# Editing a nanobody against a Corynebacterium XRE family transcriptional regulator

Target sequence: MTVNEKRGGDSVSYAVKVKREQMNELRRLTRKNETEMAKTIGVSRGTYRRAMEGENVSAAFIAGASLGFQVPFDSLFYTVETATKQAA

Starting nanobody, numbered sequentially along the chain: EVQLVESGGGLVQPGGSLRLSCAASGYTLSGLSMGWYRQAPGKGREFVAAILRDGYTIYADSVKGRFTISRDNSKNTVYLQMNSLRAEDTAVYYCAAALIRDPGLAYWGQGTQVTVSS

In silico complex, binder last:
């Protein structure tokens, strides 16, 4: 999910990434493999794997994980600022 | 060496309650994610509940609303409060720690038997 924040005339974008260590911990705790994790979240295994490799995740991914595991955002995700000085 | 010892099981009627305990020796449980698991005869171990390092709790769908996991750091113990017990909850219950860096350090004790029978 990407959220734009107003800041005068500047565009600052935010993205969401998986806390990989915490997601792996949850996988081990629930005794799931990667396919079962993806199914619980409601995404393809490829989408899950790319998220675990550091790709930004969609709002659907976040909602699926939150509903499927019934955990708050901060348990499994963090935000990053995606705007850079080179983005001009 | 870490040892986890489950206790508190027993025979209970449907609708009854039990509180299981998971005590650690040789290691401090605070700051670890902990889980409860159960195994019925002839089946694999299934996930029941976990308490994450940040204190948040998760439950299998089959126990949500009936079971509560909690932690008491002063006693180095994790609990599973089981209410509204049903025959299908009959199993040996185990606890385990989710060690982030070394998957071989999570140990299972002998477990504690819970039998729900009229």
């Amino acid at each position: 999910m990407t959220v734009n924040e107003k800041r005068g005339g500047d565009s600052v974008s935010y993205a969401v990434k998986v806390k990989r260590e915490q997601m792996n911990e949850l996988r081990r705790l629930t005794r799931k493999n990667e396919t079962e994790m993806a199914k619980t979240i409601g995404v393809s295994r490829g989408t899950y794997r790319r998220a675990m490799e550091g790709e930004n995740v969609s709002a659907a991914f976040i909602a699926g994980a939150s509903l499927g595991f019934q955990v708050p955002f901060d348990s499994l995700f963090y935000t990053v600022e995606t705007a850079t000085k080179q983005a001009a | 060496e870490v040892q986890l010892v489950e206790s508190g099981g027993g025979l209970v009627q449907p609708g009854g309650s039990l509180r299981l305990s998971c005590a650690a020796s040789g290691y401090t449980l605070s700051g670890l994610s902990m889980g409860w698991y159960r195994q019925a005869p002839g089946k694999g171990r299934e996930f029941v509940a976990a308490i994450l390092r940040d204190g948040y709790t998760i439950y299998a769908d089959s126990v949500k609303g009936r079971f509560t996991i909690s932690r008491d750091n002063s006693k180095n113990t994790v609990y599973l409060q089981m209410n509204s017990l049903r025959a299908e909850d009959t199993a040996v219950y185990y606890c385990a720690a989710a060690l982030i860096r070394d998957p071989g350090l999570a140990y299972w004790g002998q477990g504690t038997q819970v039998t729900v029978s009229s």

All structures and binding outcomes here are computer predictions, not measurements.

## A50F and I58F

Were the binder to take on A50F and I58F, the predicted result would be weaker binding. In CDR2, A50 packs against target L29, while I58 grazes target L26, T30 and F69 to V71. The variant has no reliable pose, perhaps because two aromatic rings crowd this patch. The starting design remains the parent, the best design so far.

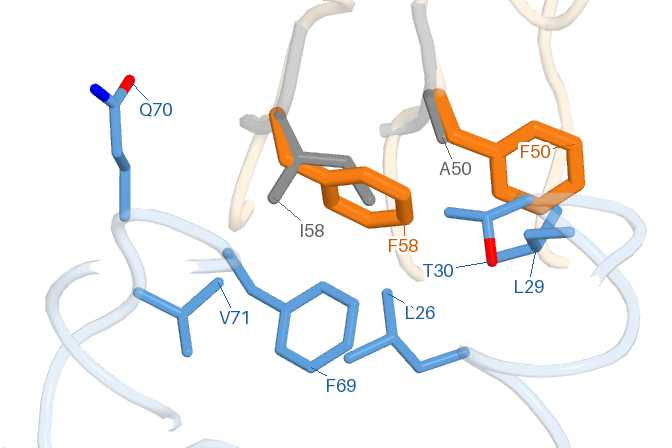
A50F and I58F overlaid on the parent's pose near target L26, L29, T30 and V71, with old side chains gray, new ones orange and target residues blue. These views use one predicted model apiece and draw its polar contacts as dashes; the discussion ignores those that don't recur across predictions.

## M34T, I58R and I100F

Status of M34T, I58R and I100F: predicted affinity diminished versus the parent. All three original residues touch the target only lightly: M34 in CDR1 at L29, I58 at its mostly nonpolar patch, and I100 in CDR3 at E21, E25 and R28. No dependable pose emerges. Burying a charge at 58 could be costly, but the edits cannot be separated, and all are dropped.

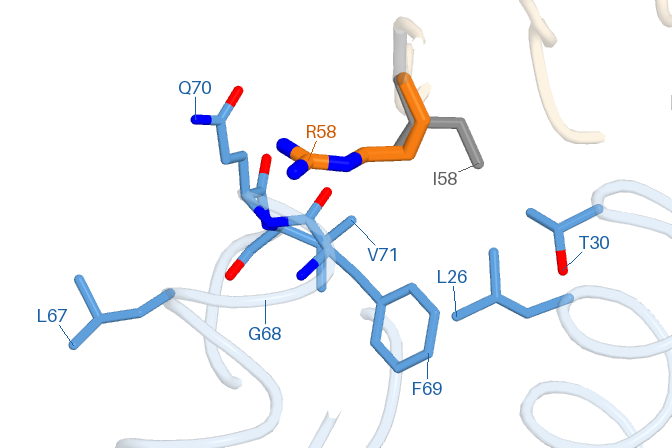
I58R overlaid on the parent's pose near target L26, T30, F69 and V71.

## A50I, D54N and A98S

For A50I, D54N and A98S, the model expects binding to fall. A50 and the CDR3 residue A98 both rest against target L29, and D54 in CDR2 hydrogen-bonds to target S75. The variant cannot be placed with confidence. Added bulk or polarity beside the leucine may be responsible, as may the lost charge at 54. The parent stands.

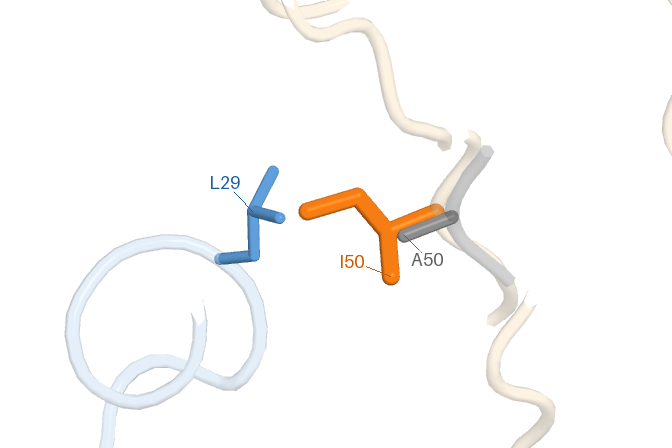
A50I overlaid on the parent's pose beside target L29.

## S33G

Were the binder to take on S33G, the predicted result would be a large improvement in binding. S33 in CDR1 hydrogen-bonds to target E25 and packs against target L29; glycine bonds to E25 through its backbone. Binder R53 gains a salt bridge to target E21 and a backbone hydrogen bond to E25, and binder D102 gains a backbone hydrogen bond to target R28. Removing the side chain probably lets the loops settle more snugly against the target helix. This variant becomes the parent.

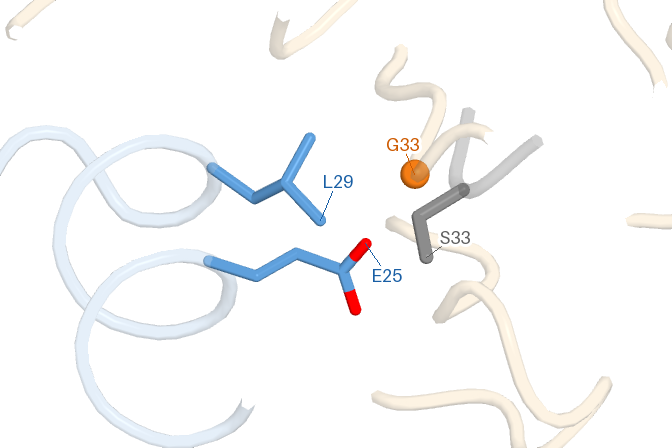
S33G beside target E25 and L29.

## R53T and G104N

Status of R53T and G104N: predicted affinity lower than the parent's. R53 in CDR2 forms salt bridges with target E21 and E25. Threonine hydrogen-bonds to target Q22 and E25 but cannot pair charges, a plausible cost that new packing of binder L52 on E25 may not repay. In CDR3, G104 brushes target R28, whereas asparagine makes no lasting contact. Neither edit is kept.

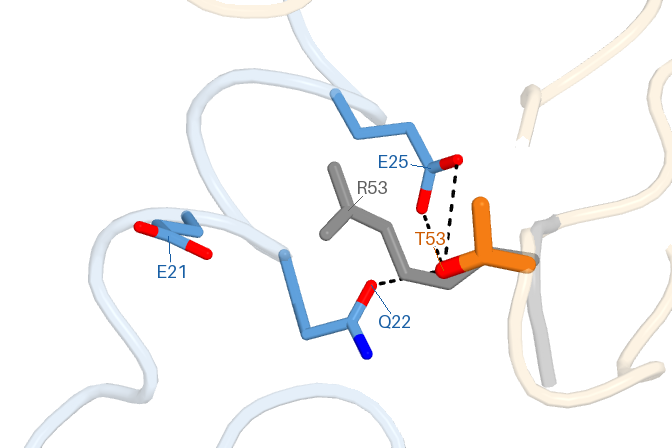
R53T with target E21, Q22 and E25.

## G33V, G35P and I51D

For G33V, G35P and I51D, the model expects binding to fall sharply, with no reliable pose. G33 bonds to target E25 through its backbone, while G35 in CDR1 and I51 in CDR2 skim target L29. Valine adds bulk, proline constrains the backbone, and aspartate puts a charge in place of a hydrophobic group. Any of these could disturb the fit, and none is retained.

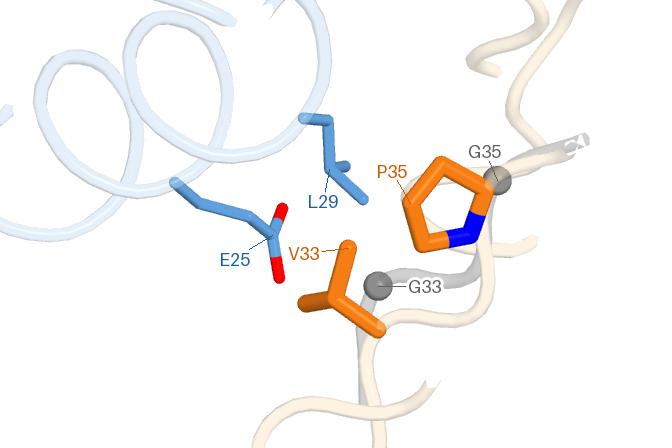
G33V and G35P overlaid on the parent's pose near target E25 and L29.

## G33K and M34F

Were the binder to take on G33K and M34F, the predicted result would be a large loss of binding. Lysine might in principle pair with target E25, but the variant has no trustworthy pose. There may be no room for it where glycine's backbone meets E25, although enlarging M34 near target L29 could also contribute. The parent is unchanged.

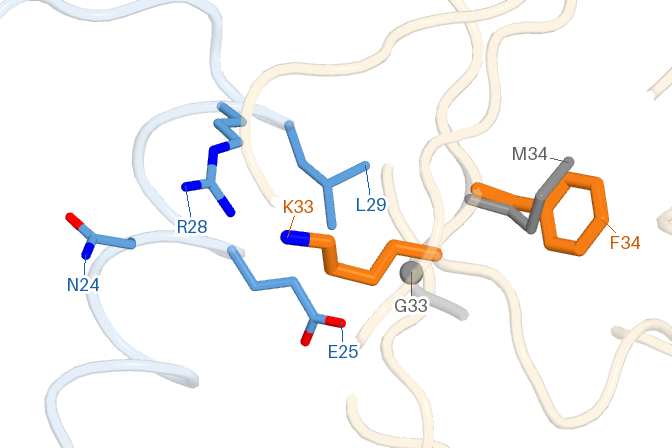
G33K and M34F overlaid on the parent's pose near target N24, E25, R28 and L29.

## P103T and G104Y

Status of P103T and G104Y: predicted affinity improved over the parent. In CDR3, P103 has a backbone hydrogen bond to target R28, while threonine makes no steady contact. Tyrosine at 104 only brushes R28, as glycine does. Binder L105 loses its packing on target L29, and binder R53 comes near the like charge of R28. These contacts do not explain the gain. Both edits are carried forward.

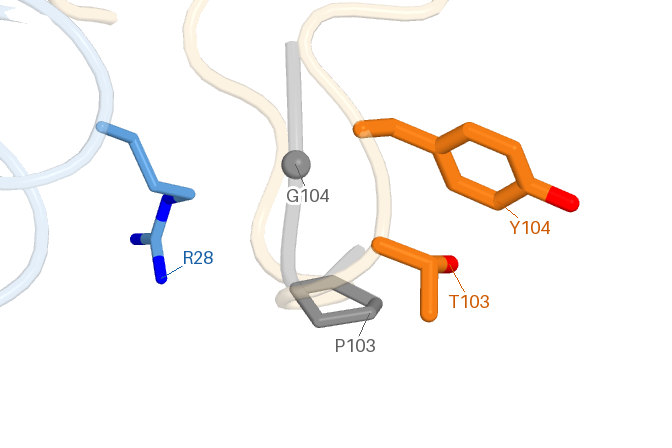
P103T and G104Y near target R28.

## Y56T

For Y56T, the model expects binding to drop steeply. Y56 in CDR2 lies against V71 and P72 in a target loop, and with threonine no dependable pose is found. In this parent, the smaller side chain probably cannot replace the ring's packing. Tyrosine stays.

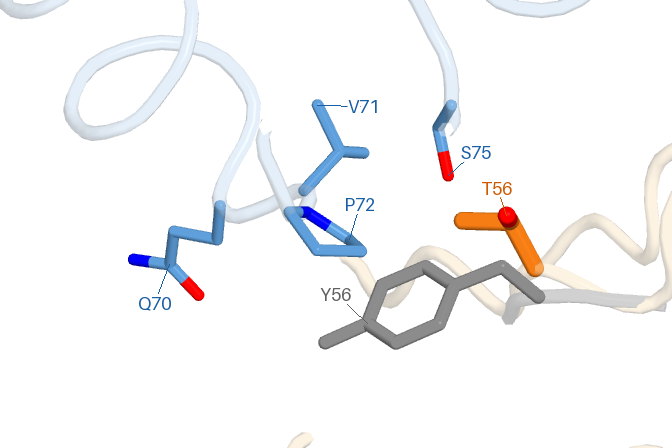
Y56T overlaid on the parent's pose near target Q70, V71, P72 and S75.

## R53H

Were the binder to take on R53H, the predicted result would be much weaker binding. Besides its salt bridges to target E21 and E25, R53 packs against target Q22 and E25. Histidine is shorter and mostly uncharged at neutral pH, which may explain why the variant has no settled pose. Arginine is retained.

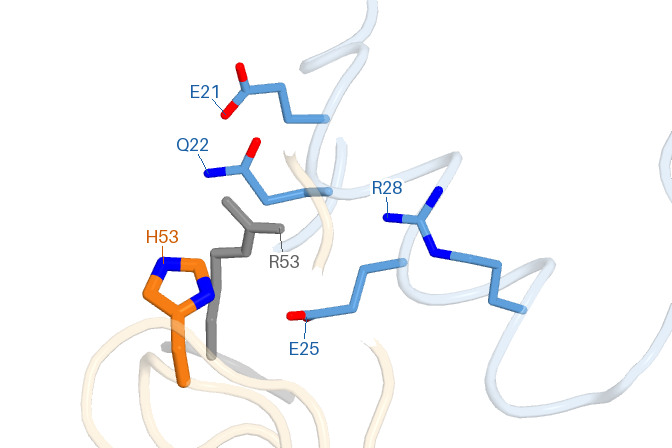
R53H overlaid on the parent's pose near target E21, Q22, E25 and R28.

## D54Y and Y56W

Status of D54Y and Y56W: predicted affinity diminished versus the parent. Position 54 trades its hydrogen bond to target S75 for packing on target Q22, which binder R53 stops packing against. Tryptophan at 56 keeps target P72 but loses V71. Binder L52 and I58 gain packing on target E25 and V71, respectively. The larger rings seem to redistribute contacts without improving the fit, and both are discarded.

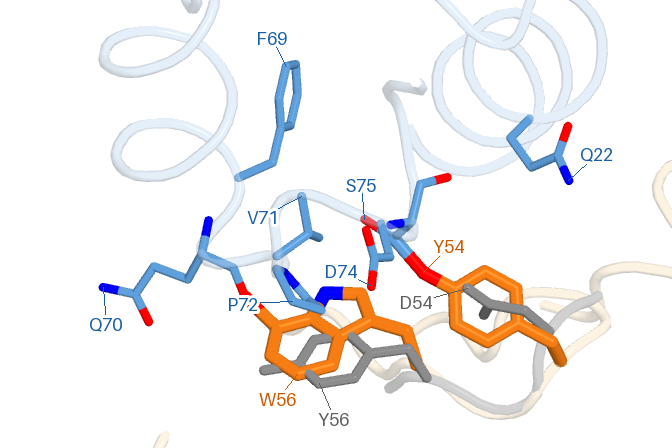
D54Y and Y56W with target Q22, V71, P72 and S75.

## G33E

For G33E, the model expects binding to fall greatly, and no reliable pose remains. Glutamate would bring bulk and a like charge to the spot where G33 bonds to target E25. Since serine and the variants with valine or lysine also fare worse than glycine, lack of space is the simplest shared explanation. Glycine stays.

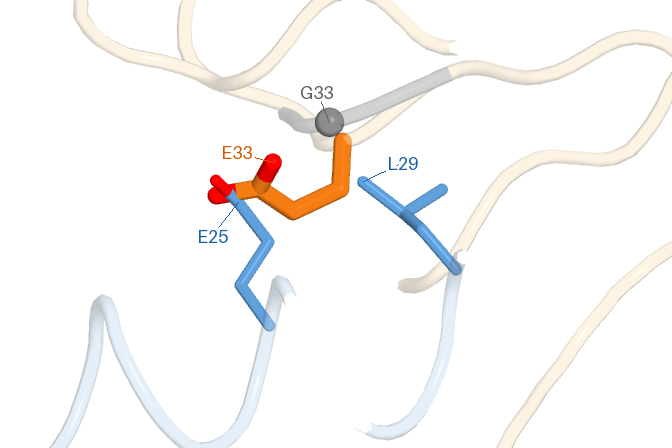
G33E overlaid on the parent's pose beside target E25 and L29.

## R53T

Were the binder to take on R53T alone, the predicted result would be a large loss of binding. The binder adopts a different pose, in which threonine packs against target Q70 and the contacts of position 53 with target E21, Q22 and E25 are gone. Arginine therefore appears to help orient this parent, and it is kept.

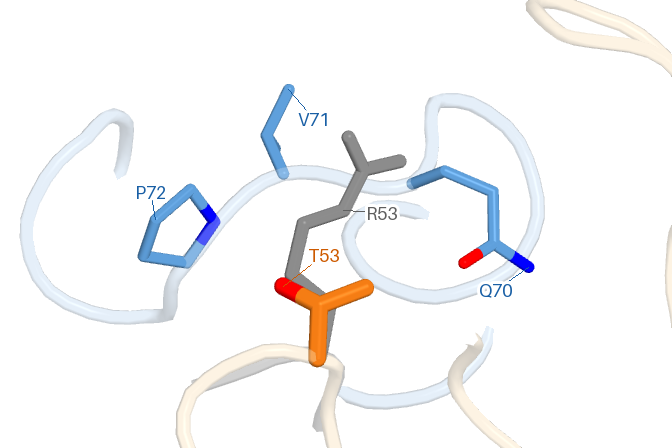
R53T near target Q70, V71 and P72, with the parent overlaid on the variant's pose.

## A50V

Status of A50V: predicted affinity far below the parent's. Valine adds just two methyl groups where A50 meets target L29, yet the variant cannot be placed with confidence. This single edit suggests a space too tight for more than alanine, consistent with the earlier phenylalanine and isoleucine variants. The edit is rejected.

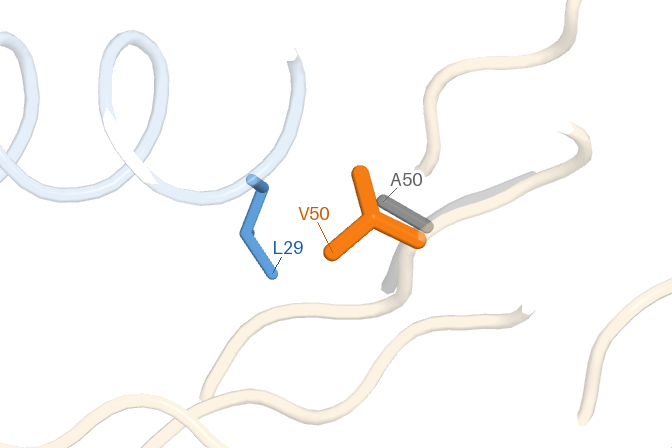
A50V overlaid on the parent's pose beside target L29.

## L99I

For L99I, the model expects binding to hold roughly steady. Leucine and isoleucine at this CDR3 position both merely graze target R28, so rearranging the side chain's branches probably matters little. The parent keeps leucine.

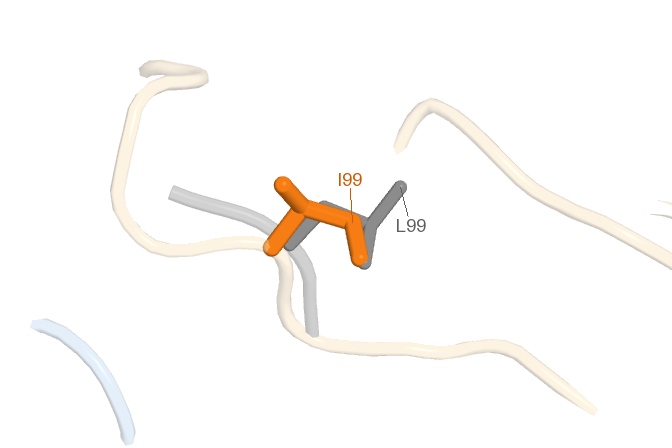
L99I, with no target residue near enough to be drawn.

## A50F and D54T

Were the binder to take on A50F and D54T, the predicted result would be far weaker binding, with no credible pose. The edits affect A50's packing on target L29 and D54's hydrogen bond to target S75. Given the result with valine, crowding at 50 could suffice, so little can be concluded about threonine at 54. Both edits are dropped.

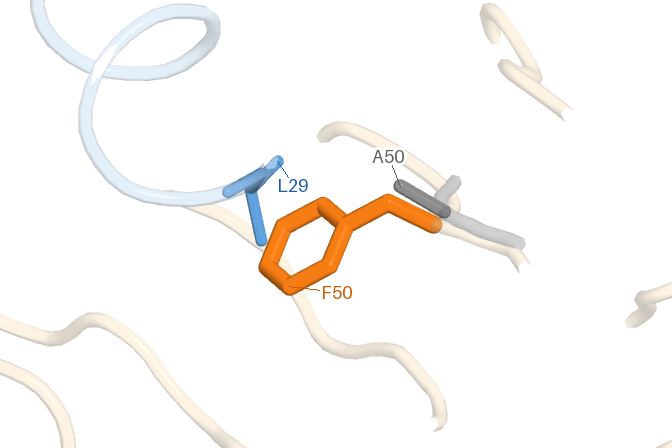
A50F overlaid on the parent's pose beside target L29.

## Y56T, I58V and L99D

Status of Y56T, I58V and L99D: predicted affinity improved over the parent. Threonine at 56 gives up target P72 but packs against target V71 and S75, and hydrogen-bonds to S75 as binder D54 loses that bond. Valine at 58 turns a light touch on target L26 into packing, while aspartate at 99 makes no steady contact. Binder L52 now packs against target E25, L26 and L29. Binder R53 loses its packing on target Q22 and moves away from target R28.

Y56T alone is strongly unfavorable in the same parent, so its effect depends on one or both companions. Shortening 56 and 58 together may let CDR2 sit closer to the target helix, though a role for L99D cannot be excluded. All three edits enter the parent.

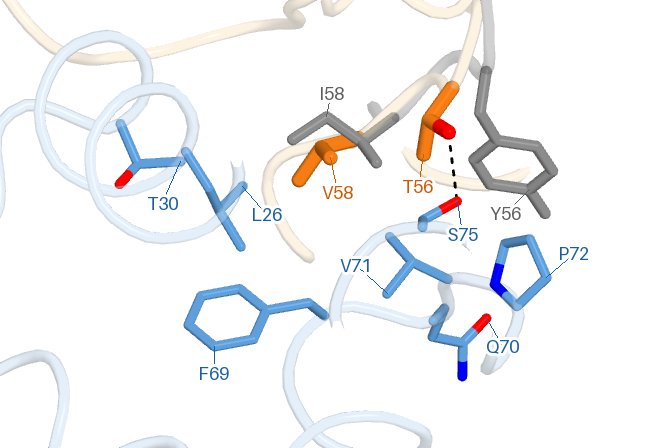
Y56T and I58V with target L26, V71, P72 and S75.

## A98L

For A98L, the model expects binding to rise. Alanine at this CDR3 position packs only against target L29, whereas leucine also reaches target E25 and R28. Unlike position 50, this site seems to have room for a larger hydrophobic group, which can lie along the nonpolar stems of those charged residues. The gain comes despite binder D102 approaching the like charge of E25. The edit is kept.

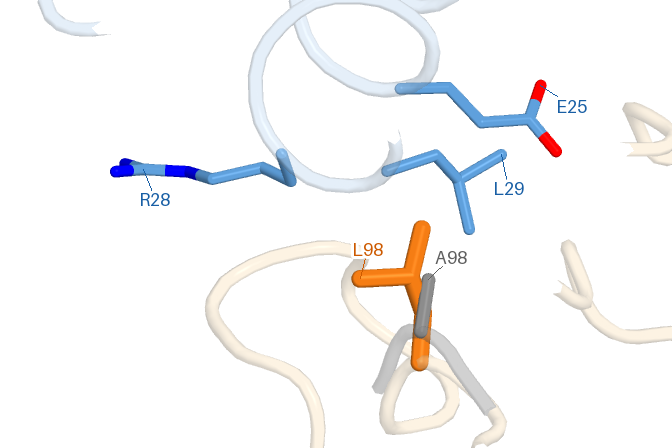
A98L with target E25, R28 and L29.

## The final design

The best design combines S33G, Y56T, I58V, A98L, L99D, P103T and G104Y. It has a confidently modelled interface and is predicted to bind far better than the starting nanobody.

Final sequence: EVQLVESGGGLVQPGGSLRLSCAASGYTLSGLGMGWYRQAPGKGREFVAAILRDGTTVYADSVKGRFTISRDNSKNTVYLQMNSLRAEDTAVYYCAALDIRDTYLAYWGQGTQVTVSS

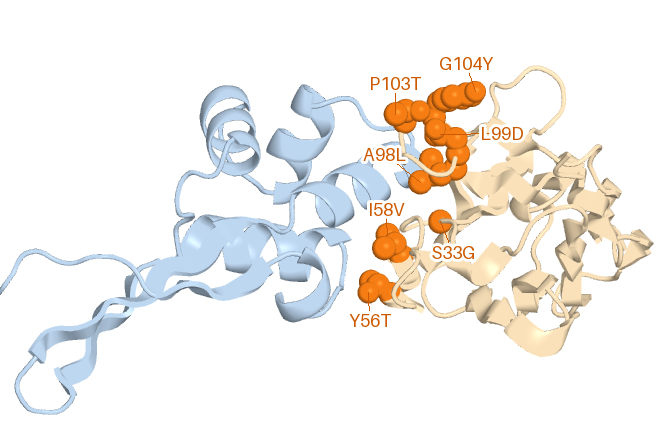
The final complex, with the target pale blue, the binder pale orange and side chains that differ from the start as orange spheres.

## What this target wants from a binder

The predictions favor a close, largely hydrophobic fit around the target's helical stretch from E25 to T30. Target L29 is central, surrounded by binder Y37, F47, A50, L52 and L98. The unedited framework supplies aromatic packing through Y37 and F47, hydrogen bonds from Y37 to the backbone of target L29 and from the backbone of R45 to target R31, and packing of K64 on target Q70.

Side-chain size appears decisive near this helix. The model favors glycine at binder position 33 and alanine at 50, but the longer leucine at 98. Arginine is preferred at 53, facing target E25, although the final design retains its packing and backbone hydrogen bond there without the earlier salt bridges.

Toward target L26, V71 and S75, the predictions favor a small hydrogen-bonding threonine at binder position 56 with a compact valine at 58, supported only in combination with aspartate at 99. Likewise, threonine at 103 and tyrosine at 104 are supported only as a pair, with T103 making a backbone hydrogen bond to target R28 in the final model.

The predictions argue against adding a side chain at 33, enlarging 50, replacing R53 with a shorter neutral residue, or shrinking 56 on its own. Variants with bulkier residues at 54, 56 or 58 also fare worse, though none of those edits is tested alone.